# Nanobody mutations at the interface with a SnoaL-like domain-containing protein

The target was a SnoaL-like domain-containing protein from leotiomyceta.

Target sequence: MALTDAILRAEVEKLYNSLQDQPQHSAEQAITVKRIIELHLVAFKYYDFERTKLLVDPNYKQHSIFVGDGRESLIDMAKIMEKWAESKWTEPGKPHIKMNIKRILVDGPYVVVQHHSQRWEGDIGNHVIDIYRVKDEKFTEHWESVMDVVPESELKHENGQF

Starting nanobody, numbered sequentially: QVQLQESGGGLVQAGGSLRLSCKASGIDISYFDMTWYRQAPGKERELVALIRTNGNTKTVDSVKGRFTISRDNVQNTVYLEMNNLKPEDTAVYYCNALFRPSRFEYWGQGTQVTVSS

Here is the predicted structure of the unmutated complex.
Amino acid sequence: MALTDAILRAEVEKLYNSLQDQPQHSAEQAITVKRIIELHLVAFKYYDFERTKLLVDPNYKQHSIFVGDGRESLIDMAKIMEKWAESKWTEPGKPHIKMNIKRILVDGPYVVVQHHSQRWEGDIGNHVIDIYRVKDEKFTEHWESVMDVVPESELKHENGQF
Amino acid sequence: QVQLQESGGGLVQAGGSLRLSCKASGIDISYFDMTWYRQAPGKERELVALIRTNGNTKTVDSVKGRFTISRDNVQNTVYLEMNNLKPEDTAVYYCNALFRPSRFEYWGQGTQVTVSS
């Protein structure tokens, strides 16, 4: 079934309400949190690039070492990720690289997203911290840090990695 | 469907030359770092040469000066030109495409190179 505004909104609300260990967000901050959730869904789960363009500034400034500048480079990356997911997931529906959001923080124009990404079924995954800048209700700039998740037996504590 | 198809392997006399090709389908290699690996019998797979999306290359010391990696993004193909081949170059050679932004990769099936003394 194609992505509709109703389906998208329902999924955004579900993910928003599932967030744990979060600060109390103001009404303005909550809008921003829901918008970054929406971006993750439309760009990286549903690969709906027309909706993606509504959320991302055309001149999106990229600080990730391996991704090009601009909104079109973000979309090119997402298309490549879509092709990968199709090759690795056999489940019906919309194959996608999993991005399990753990925390979203907002301070002024900045949004920080912590997520666990998994590239294939059973992948132990990556710990990702993304920072976005918001201006005029669009995402205009992005930074990231990526670290490997390790087996829990390698931890020097019992607290997990997220 | 994504495929990396190696070709150009075979049997060659020591001192000879071979040119390996890796034709990609289902991806645009201009977005990928492309690497040739090799695995000799009883040994671990090892990197031989790498060419990044920007064209920069790296080659391991054991083959430096003898092997040259190149890419043709229009033909969606990566090459390994191998000169002055030695028996110790005998291995299965694998093409690898790495998408650095998301840290995933595709592998080819390999092509056998055998260098007789």
């Amino acid at each position: 079934m194609a992505l509709t505004d109703a389906i998208l909104r329902a999924e955004v609300e579900k993910l928003y309400n599932s967030l744990q260990d979060q600060p109390q967000h103001s009404a303005e901050q909550a809008i921003t949190v829901k918008r970054i959730i929406e971006l993750h869904l439309v760009a990286f789960k549903y690969y709906d690039f027309e909706r993606t363009k509504l959320l991302v500034d055309p001149n999106y400034k990229q600080h990730s070492i391996f991704v090009g500048d601009g909104r079109e480079s973000l979309i090119d990356m997402a298309k490549i990720m879509e092709k990968w997911a199709e090759s690795k997931w056999t489940e019906p529906g919309k194959p996608h690289i999993k991005m399990n959001i753990k925390r979203i923080l907002v301070d002024g124009p900045y949004v920080v997203v912590q997520h666990h990404s998994q590239r294939w079924e059973g992948d132990i995954g990556n710990h990702v911290i993304d920072i976005y800048r918001v201006k005029d209700e669009k995402f205009t700039e992005h930074w990231e840090s990526v670290m490997d998740v390790v087996p829990e037996s390698e931890l020097k504590h019992e607290n997990g990695q997220f | 469907q994504v495929q990396l198809q190696e070709s150009g392997g075979g049997l060659v006399q020591a001192g000879g030359s071979l040119r390996l090709s890796c034709k990609a389908s289902g991806i645009d290699i201009s977005y990928f770092d492309m690497t040739w690996y090799r695995q000799a019998p009883g040994k671990e797979r090892e990197l031989v040469a790498l060419i990044r999306t920007n064209g920069n290359t790296k080659t391991v010391d054991s083959v430096k000066g003898r092997f040259t990696i190149s890419r043709d993004n229009v033909q969606n193909t990566v090459y390994l030109e191998m000169n002055n081949l030695k028996p110790e170059d005998t291995a299965v050679y694998y093409c690898n495409a790495l998408f650095r932004p998301s840290r995933f990769e595709y592998w080819g099936q390999g092509t056998q190179v055998t260098v007789s003394s």

All structures and binding outcomes were computed predictions, and none was checked by experiment.

## CDR3 and the CDR1 tyrosine

Trial 1 introduced R103E into the starting nanobody, the initial reference. Arg103 had formed a salt bridge with target Asp148, a contact with Val146 and a backbone hydrogen bond to Arg119. Predicted binding was weaker. The glutamate paired with target Arg119 instead, apparently a poor exchange for a positive charge beside Asp148.

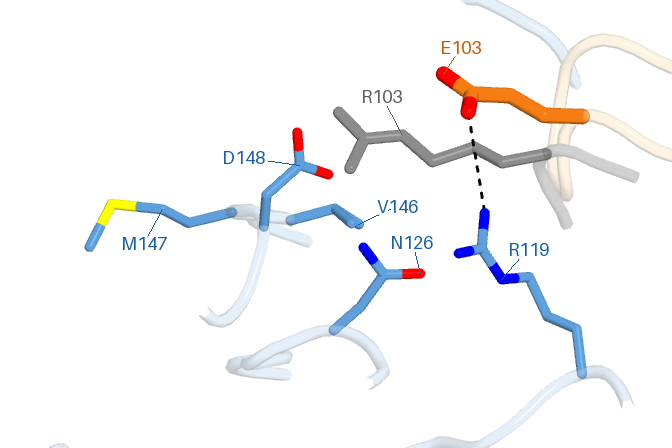
R103E near target Arg119, Val146 and Asp148, with the old side chain gray, the new one orange and target residues blue. Only one of the repeated predictions is pictured each time, with dashes for its possible hydrogen bonds; the text goes by what most predictions agree on, which may be fewer bonds.

Trial 2 tested Y31R+E105I. Tyr31 had hydrogen-bonded to target Asp76 and rested against Ile80, while Glu105 had grazed target Trp84. Predicted affinity was far lower, and no reliable pose emerged. Losing the aromatic ring may have mattered, but the two effects could not be separated.

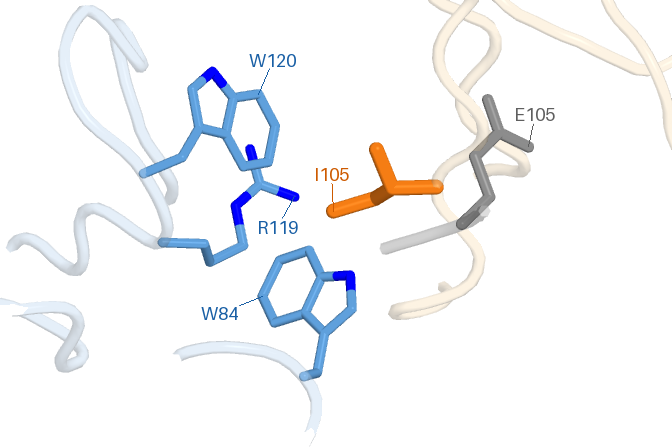
E105I near target Trp84, Arg119 and Trp120.

In trial 3, F99T+S102T replaced a ring lying on target Met77 and Ile80 and a serine that scarcely reached Met81 and Arg119. The modelled interaction became much weaker, with no dependable pose. Threonine at 99 was possibly too small to cover this hydrophobic helix surface.

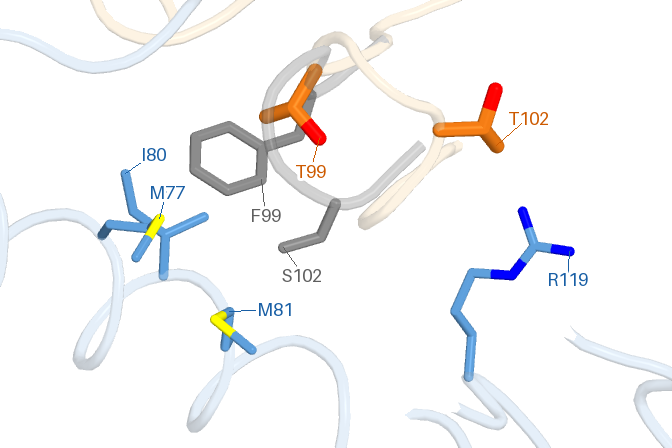
F99T+S102T overlaid on the reference pose, with target Met77, Ile80, Met81 and Arg119.

Trial 4, S102Y+F104W, enlarged the same serine together with Phe104, which had nestled among target Ile80, Met81, Trp84 and Ile97. The variant was predicted to bind far more weakly. It could not be placed with confidence, perhaps because two bulkier residues crowded the space around target Met81.

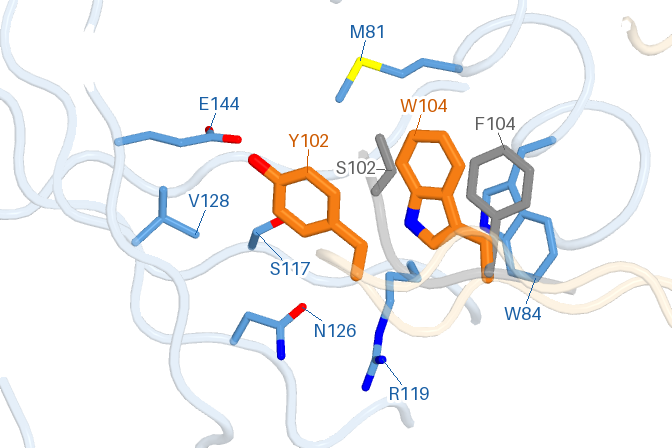
S102Y+F104W near target Met81, Trp84 and Arg119.

Trial 5 combined R100Q+S102M, altering the arginine against target Phe66 and the lightly engaged Ser102. Predicted binding was stronger, and this variant became the reference. Gln100 kept the Phe66 contact, while Met102 reached target Met81 and Ile97. Phe104 gained contact with target Arg119, although Arg103 lost its hydrogen bond there. Flexible, nonpolar methionine plausibly suited the hydrophobic patch, but neither mutation was tested alone.

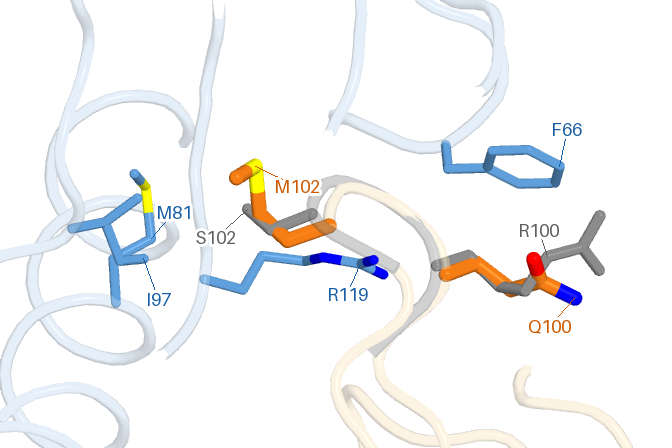
R100Q+S102M near target Phe66, Met81, Ile97 and Arg119.

## The CDR3 segment facing target Trp84 and Asp148

Trial 6 made R103K+Y106I, changing the partners of target Asp148 and Trp84, respectively. The pair was predicted to weaken binding greatly. Lys103 still formed the salt bridge and Ile106 still touched Trp84, so the contacts did not explain the loss.

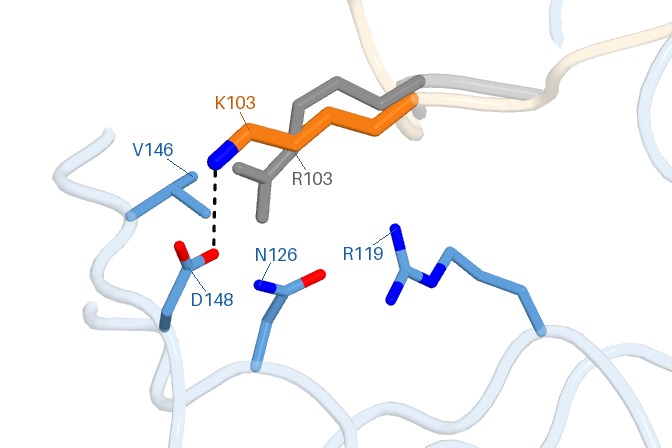
R103K near target Arg119 and Asp148.

In trial 7, F104D+Y106L removed two rings from target Trp84; Phe104 had also met target Met81, Ile97 and Arg119. Predicted affinity was lower. In a shifted pose, Asp104 hydrogen-bonded to target Trp84 and formed a salt bridge with Lys88, which the new leucine only brushed. These polar contacts apparently failed to replace the aromatic packing.

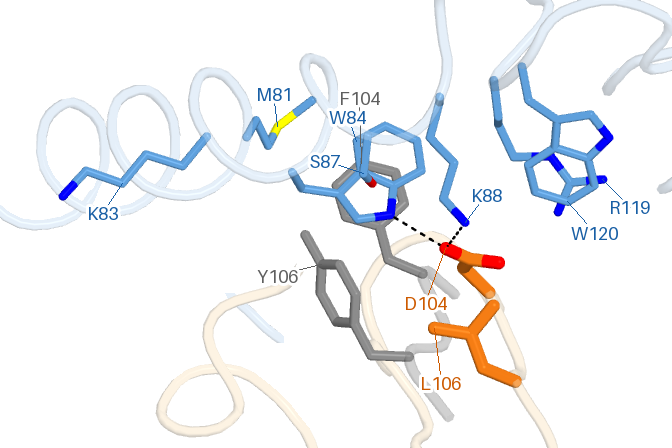
F104D+Y106L near target Met81, Trp84, Lys88 and Trp120.

Trial 8 examined F32Y+R103F. Phe32 had skimmed target Ile80, and Arg103 had paired with target Asp148. Predicted binding was much weaker. Tyr32 remained peripheral, Phe103 hardly reached target Arg119, and the pose moved, losing contacts with target Phe66, Val67 and Lys83. The missing salt bridge probably contributed.

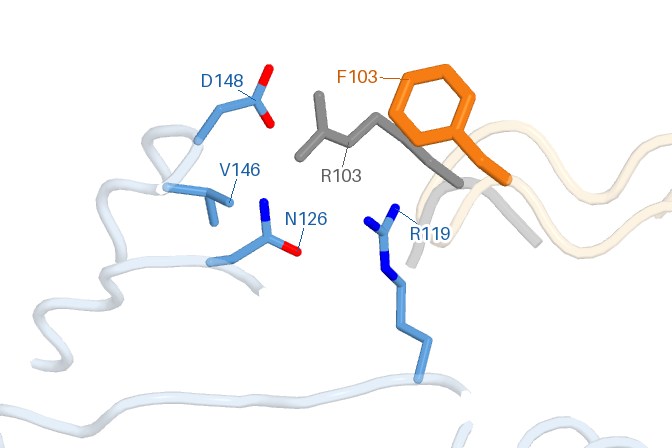
R103F near target Arg119, Val146 and Asp148.

Trial 9 changed only the ring between target Met81, Trp84, Ile97 and Arg119, through F104R. The modelled interaction was far weaker and yielded no trustworthy pose. A positive charge was probably ill suited to a largely hydrophobic site bordered by another arginine.

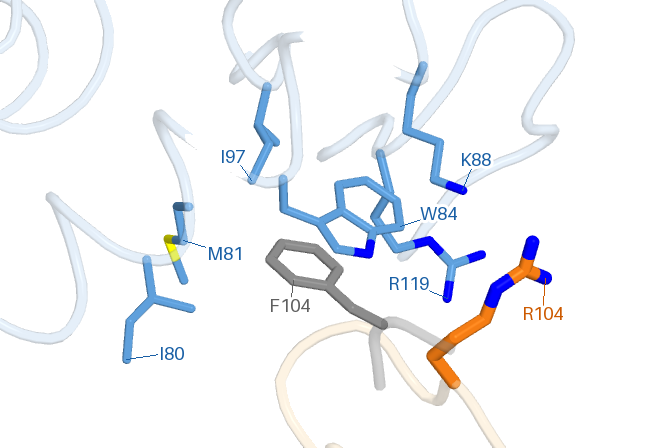
F104R near target Met81, Trp84, Ile97 and Arg119.

Trial 10, E105Y, replaced the glutamate at the fringe of target Trp84. Predicted affinity was essentially unchanged, and the reference was retained. Tyr105 was just as marginal a contact, suggesting that this side chain contributed little. Nearby, Arg103 regained its backbone hydrogen bond to target Arg119, while Phe104 lost contact with target Met81 and Arg119.

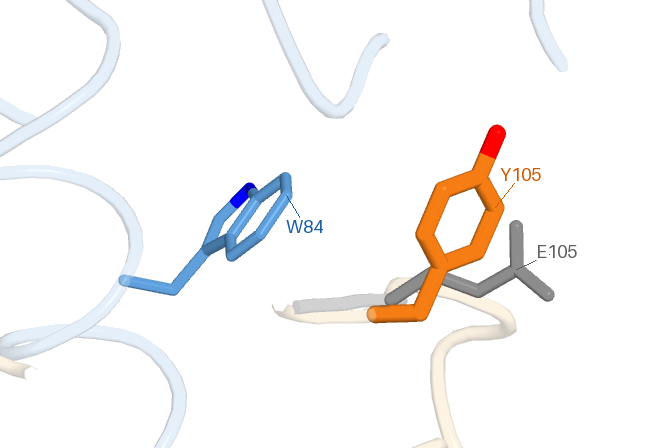
E105Y beside target Trp84.

## CDR1 position 32 and the middle of CDR3

Trial 11 introduced F32I+P101L. Phe32 had lain at the edge of target Ile80, and Pro101 against the target loop residues Phe66 and Val67. The nanobody was predicted to bind much more weakly. The pose shifted, leaving Leu101 on target Met77 and Met81 and Ile32 without a steady partner. Proline may have held CDR3 in shape, although either mutation could have caused the loss.

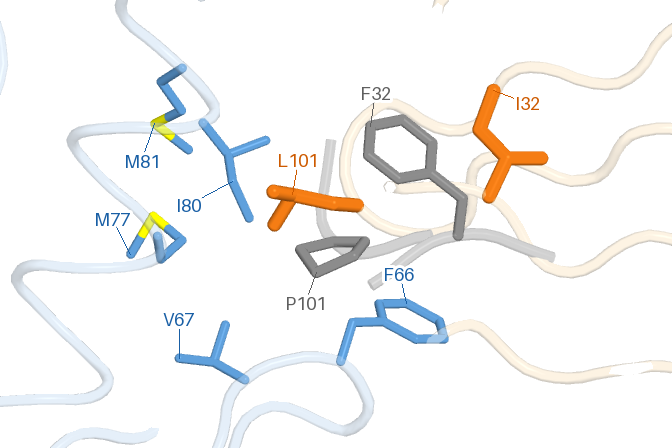
F32I+P101L near target Phe66, Val67, Met77, Ile80 and Met81.

Trial 12 repeated R103E, now in the reference carrying Gln100 and Met102, where Arg103 bridged to target Asp148 but lay near the like charge of Arg119. Predicted affinity was far lower. Glu103 again paired with target Arg119. In both backgrounds, keeping the Asp148 partner seemed more valuable than complementing Arg119.

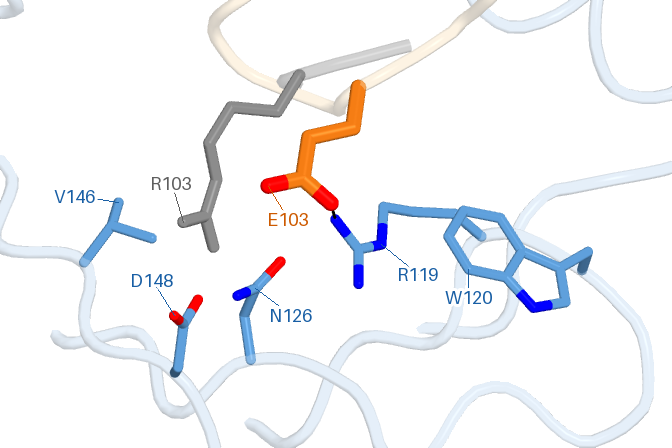
R103E near target Arg119, Trp120 and Asp148.

Trial 13 isolated F32I, at the ring that only glanced off target Ile80. This alone was predicted to weaken binding sharply, and no reliable pose was found. So slight a contact could not explain the result; Phe32 may instead have supported the nanobody's own loops.

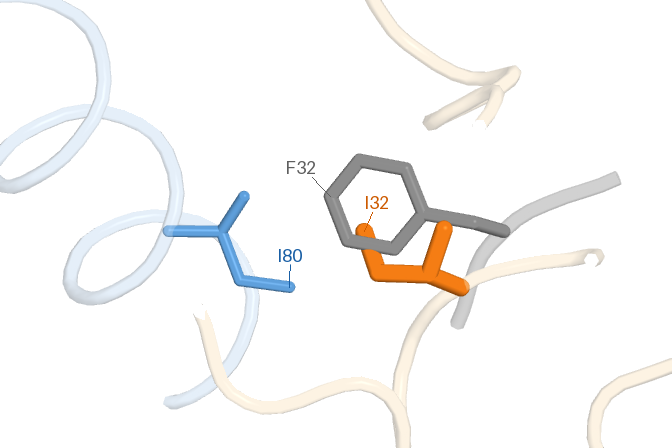
F32I beside target Ile80.

## Residues along the target helix from Asp76 to Lys83

In trial 14, F32W+F99V enlarged that peripheral ring and shortened the residue covering target Met77 and Ile80. The modelled interaction grew much weaker. Trp32 now packed against target Ile80, but Val99 retained only Met77, and Pro101 lost target Val67. As in trial 3, a small side chain at 99 may have been inadequate, though replacing Phe32 could also have been costly.

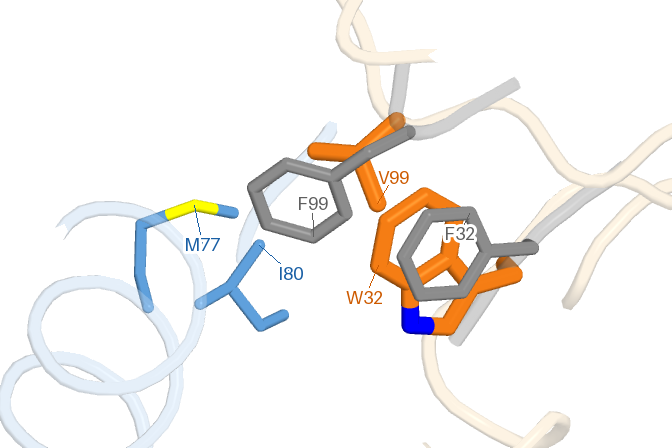
F32W+F99V near target Met77 and Ile80.

Trial 15, F99Y, added a hydroxyl to the ring on target Met77 and Ile80. The variant was predicted to bind more tightly and became the reference. Tyr99 preserved both contacts, and Tyr31 gained packing against target Asp76. Keeping the ring probably maintained the hydrophobic fit, but no hydrogen bond from the new hydroxyl to the target appeared to explain the gain.

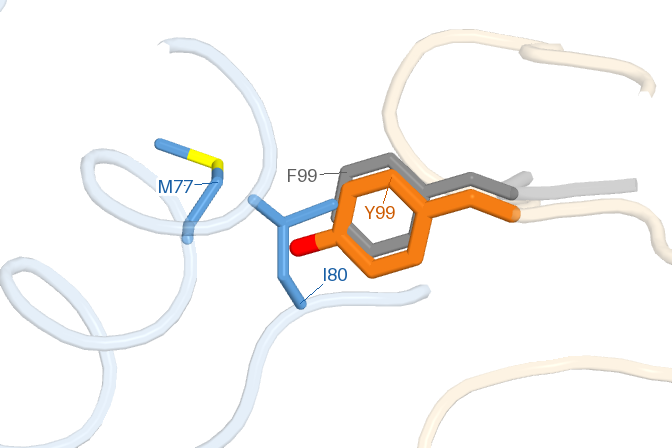
F99Y near target Met77 and Ile80.

Trial 16 tested G26Q+Y31F in CDR1. Gly26 had scarcely touched target Lys83, while Tyr31 had lain against target Asp76 and Ile80, hydrogen-bonding to the former. Predicted affinity was higher, and both mutations were kept. Gln26 hydrogen-bonded to target Lys83, and Phe31 retained the packing without the hydroxyl. Glutamine's added reach may have helped, although the contributions were not separated.

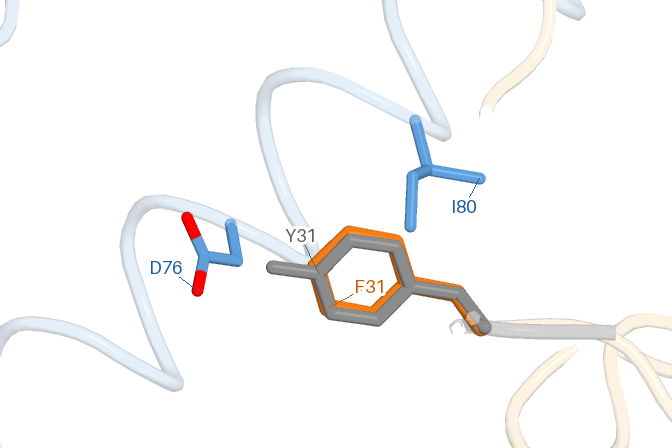
Y31F near target Asp76 and Ile80.

## The interface as a whole

The best design carried G26Q+Y31F+F99Y+R100Q+S102M. Its predicted binding was far stronger than that of the starting nanobody, and its interface was modelled with confidence.

Final sequence: QVQLQESGGGLVQAGGSLRLSCKASQIDISFFDMTWYRQAPGKERELVALIRTNGNTKTVDSVKGRFTISRDNVQNTVYLEMNNLKPEDTAVYYCNALYQPMRFEYWGQGTQVTVSS

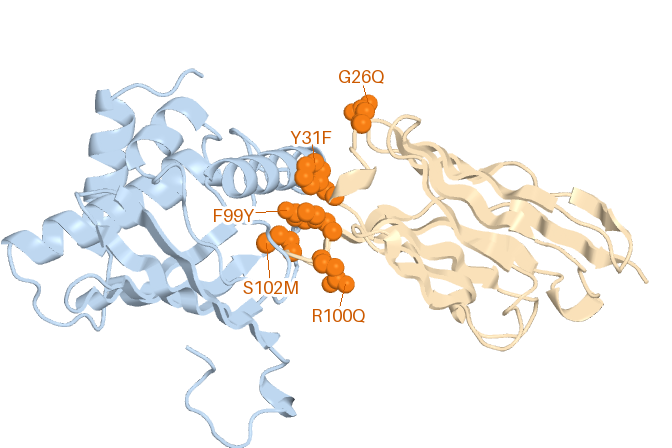
The final complex, with the target pale blue, the nanobody pale orange and side chains that differ from the start as orange spheres.

The predictions favored aromatic coverage of the target's hydrophobic helix face: nanobody Phe31 on Ile80, Tyr99 on Met77 and Ile80, Phe104 among Ile80, Met81, Trp84 and Ile97, and Tyr106 on Trp84. They also favored a flexible methionine at 102 against target Met81, introduced together with glutamine at 100 beside Phe66. Around this core, nanobody Pro101 met the target's Phe66–Val67 loop, Arg103 supplied a positive partner for target Asp148, and Val2 and the polar Gln26 engaged target Lys83. Position 105 accepted either glutamate or tyrosine.

Single mutations argued against glutamate at nanobody position 103, arginine at 104 and isoleucine at 32, where phenylalanine was best retained despite its minimal contact. Paired mutations argued, less conclusively, against removing the rings at 31, 99 or 106, replacing Pro101, or enlarging 102 and 104 together. New salt bridges did not raise predicted affinity when they came at the expense of aromatic packing or the pairing with target Asp148.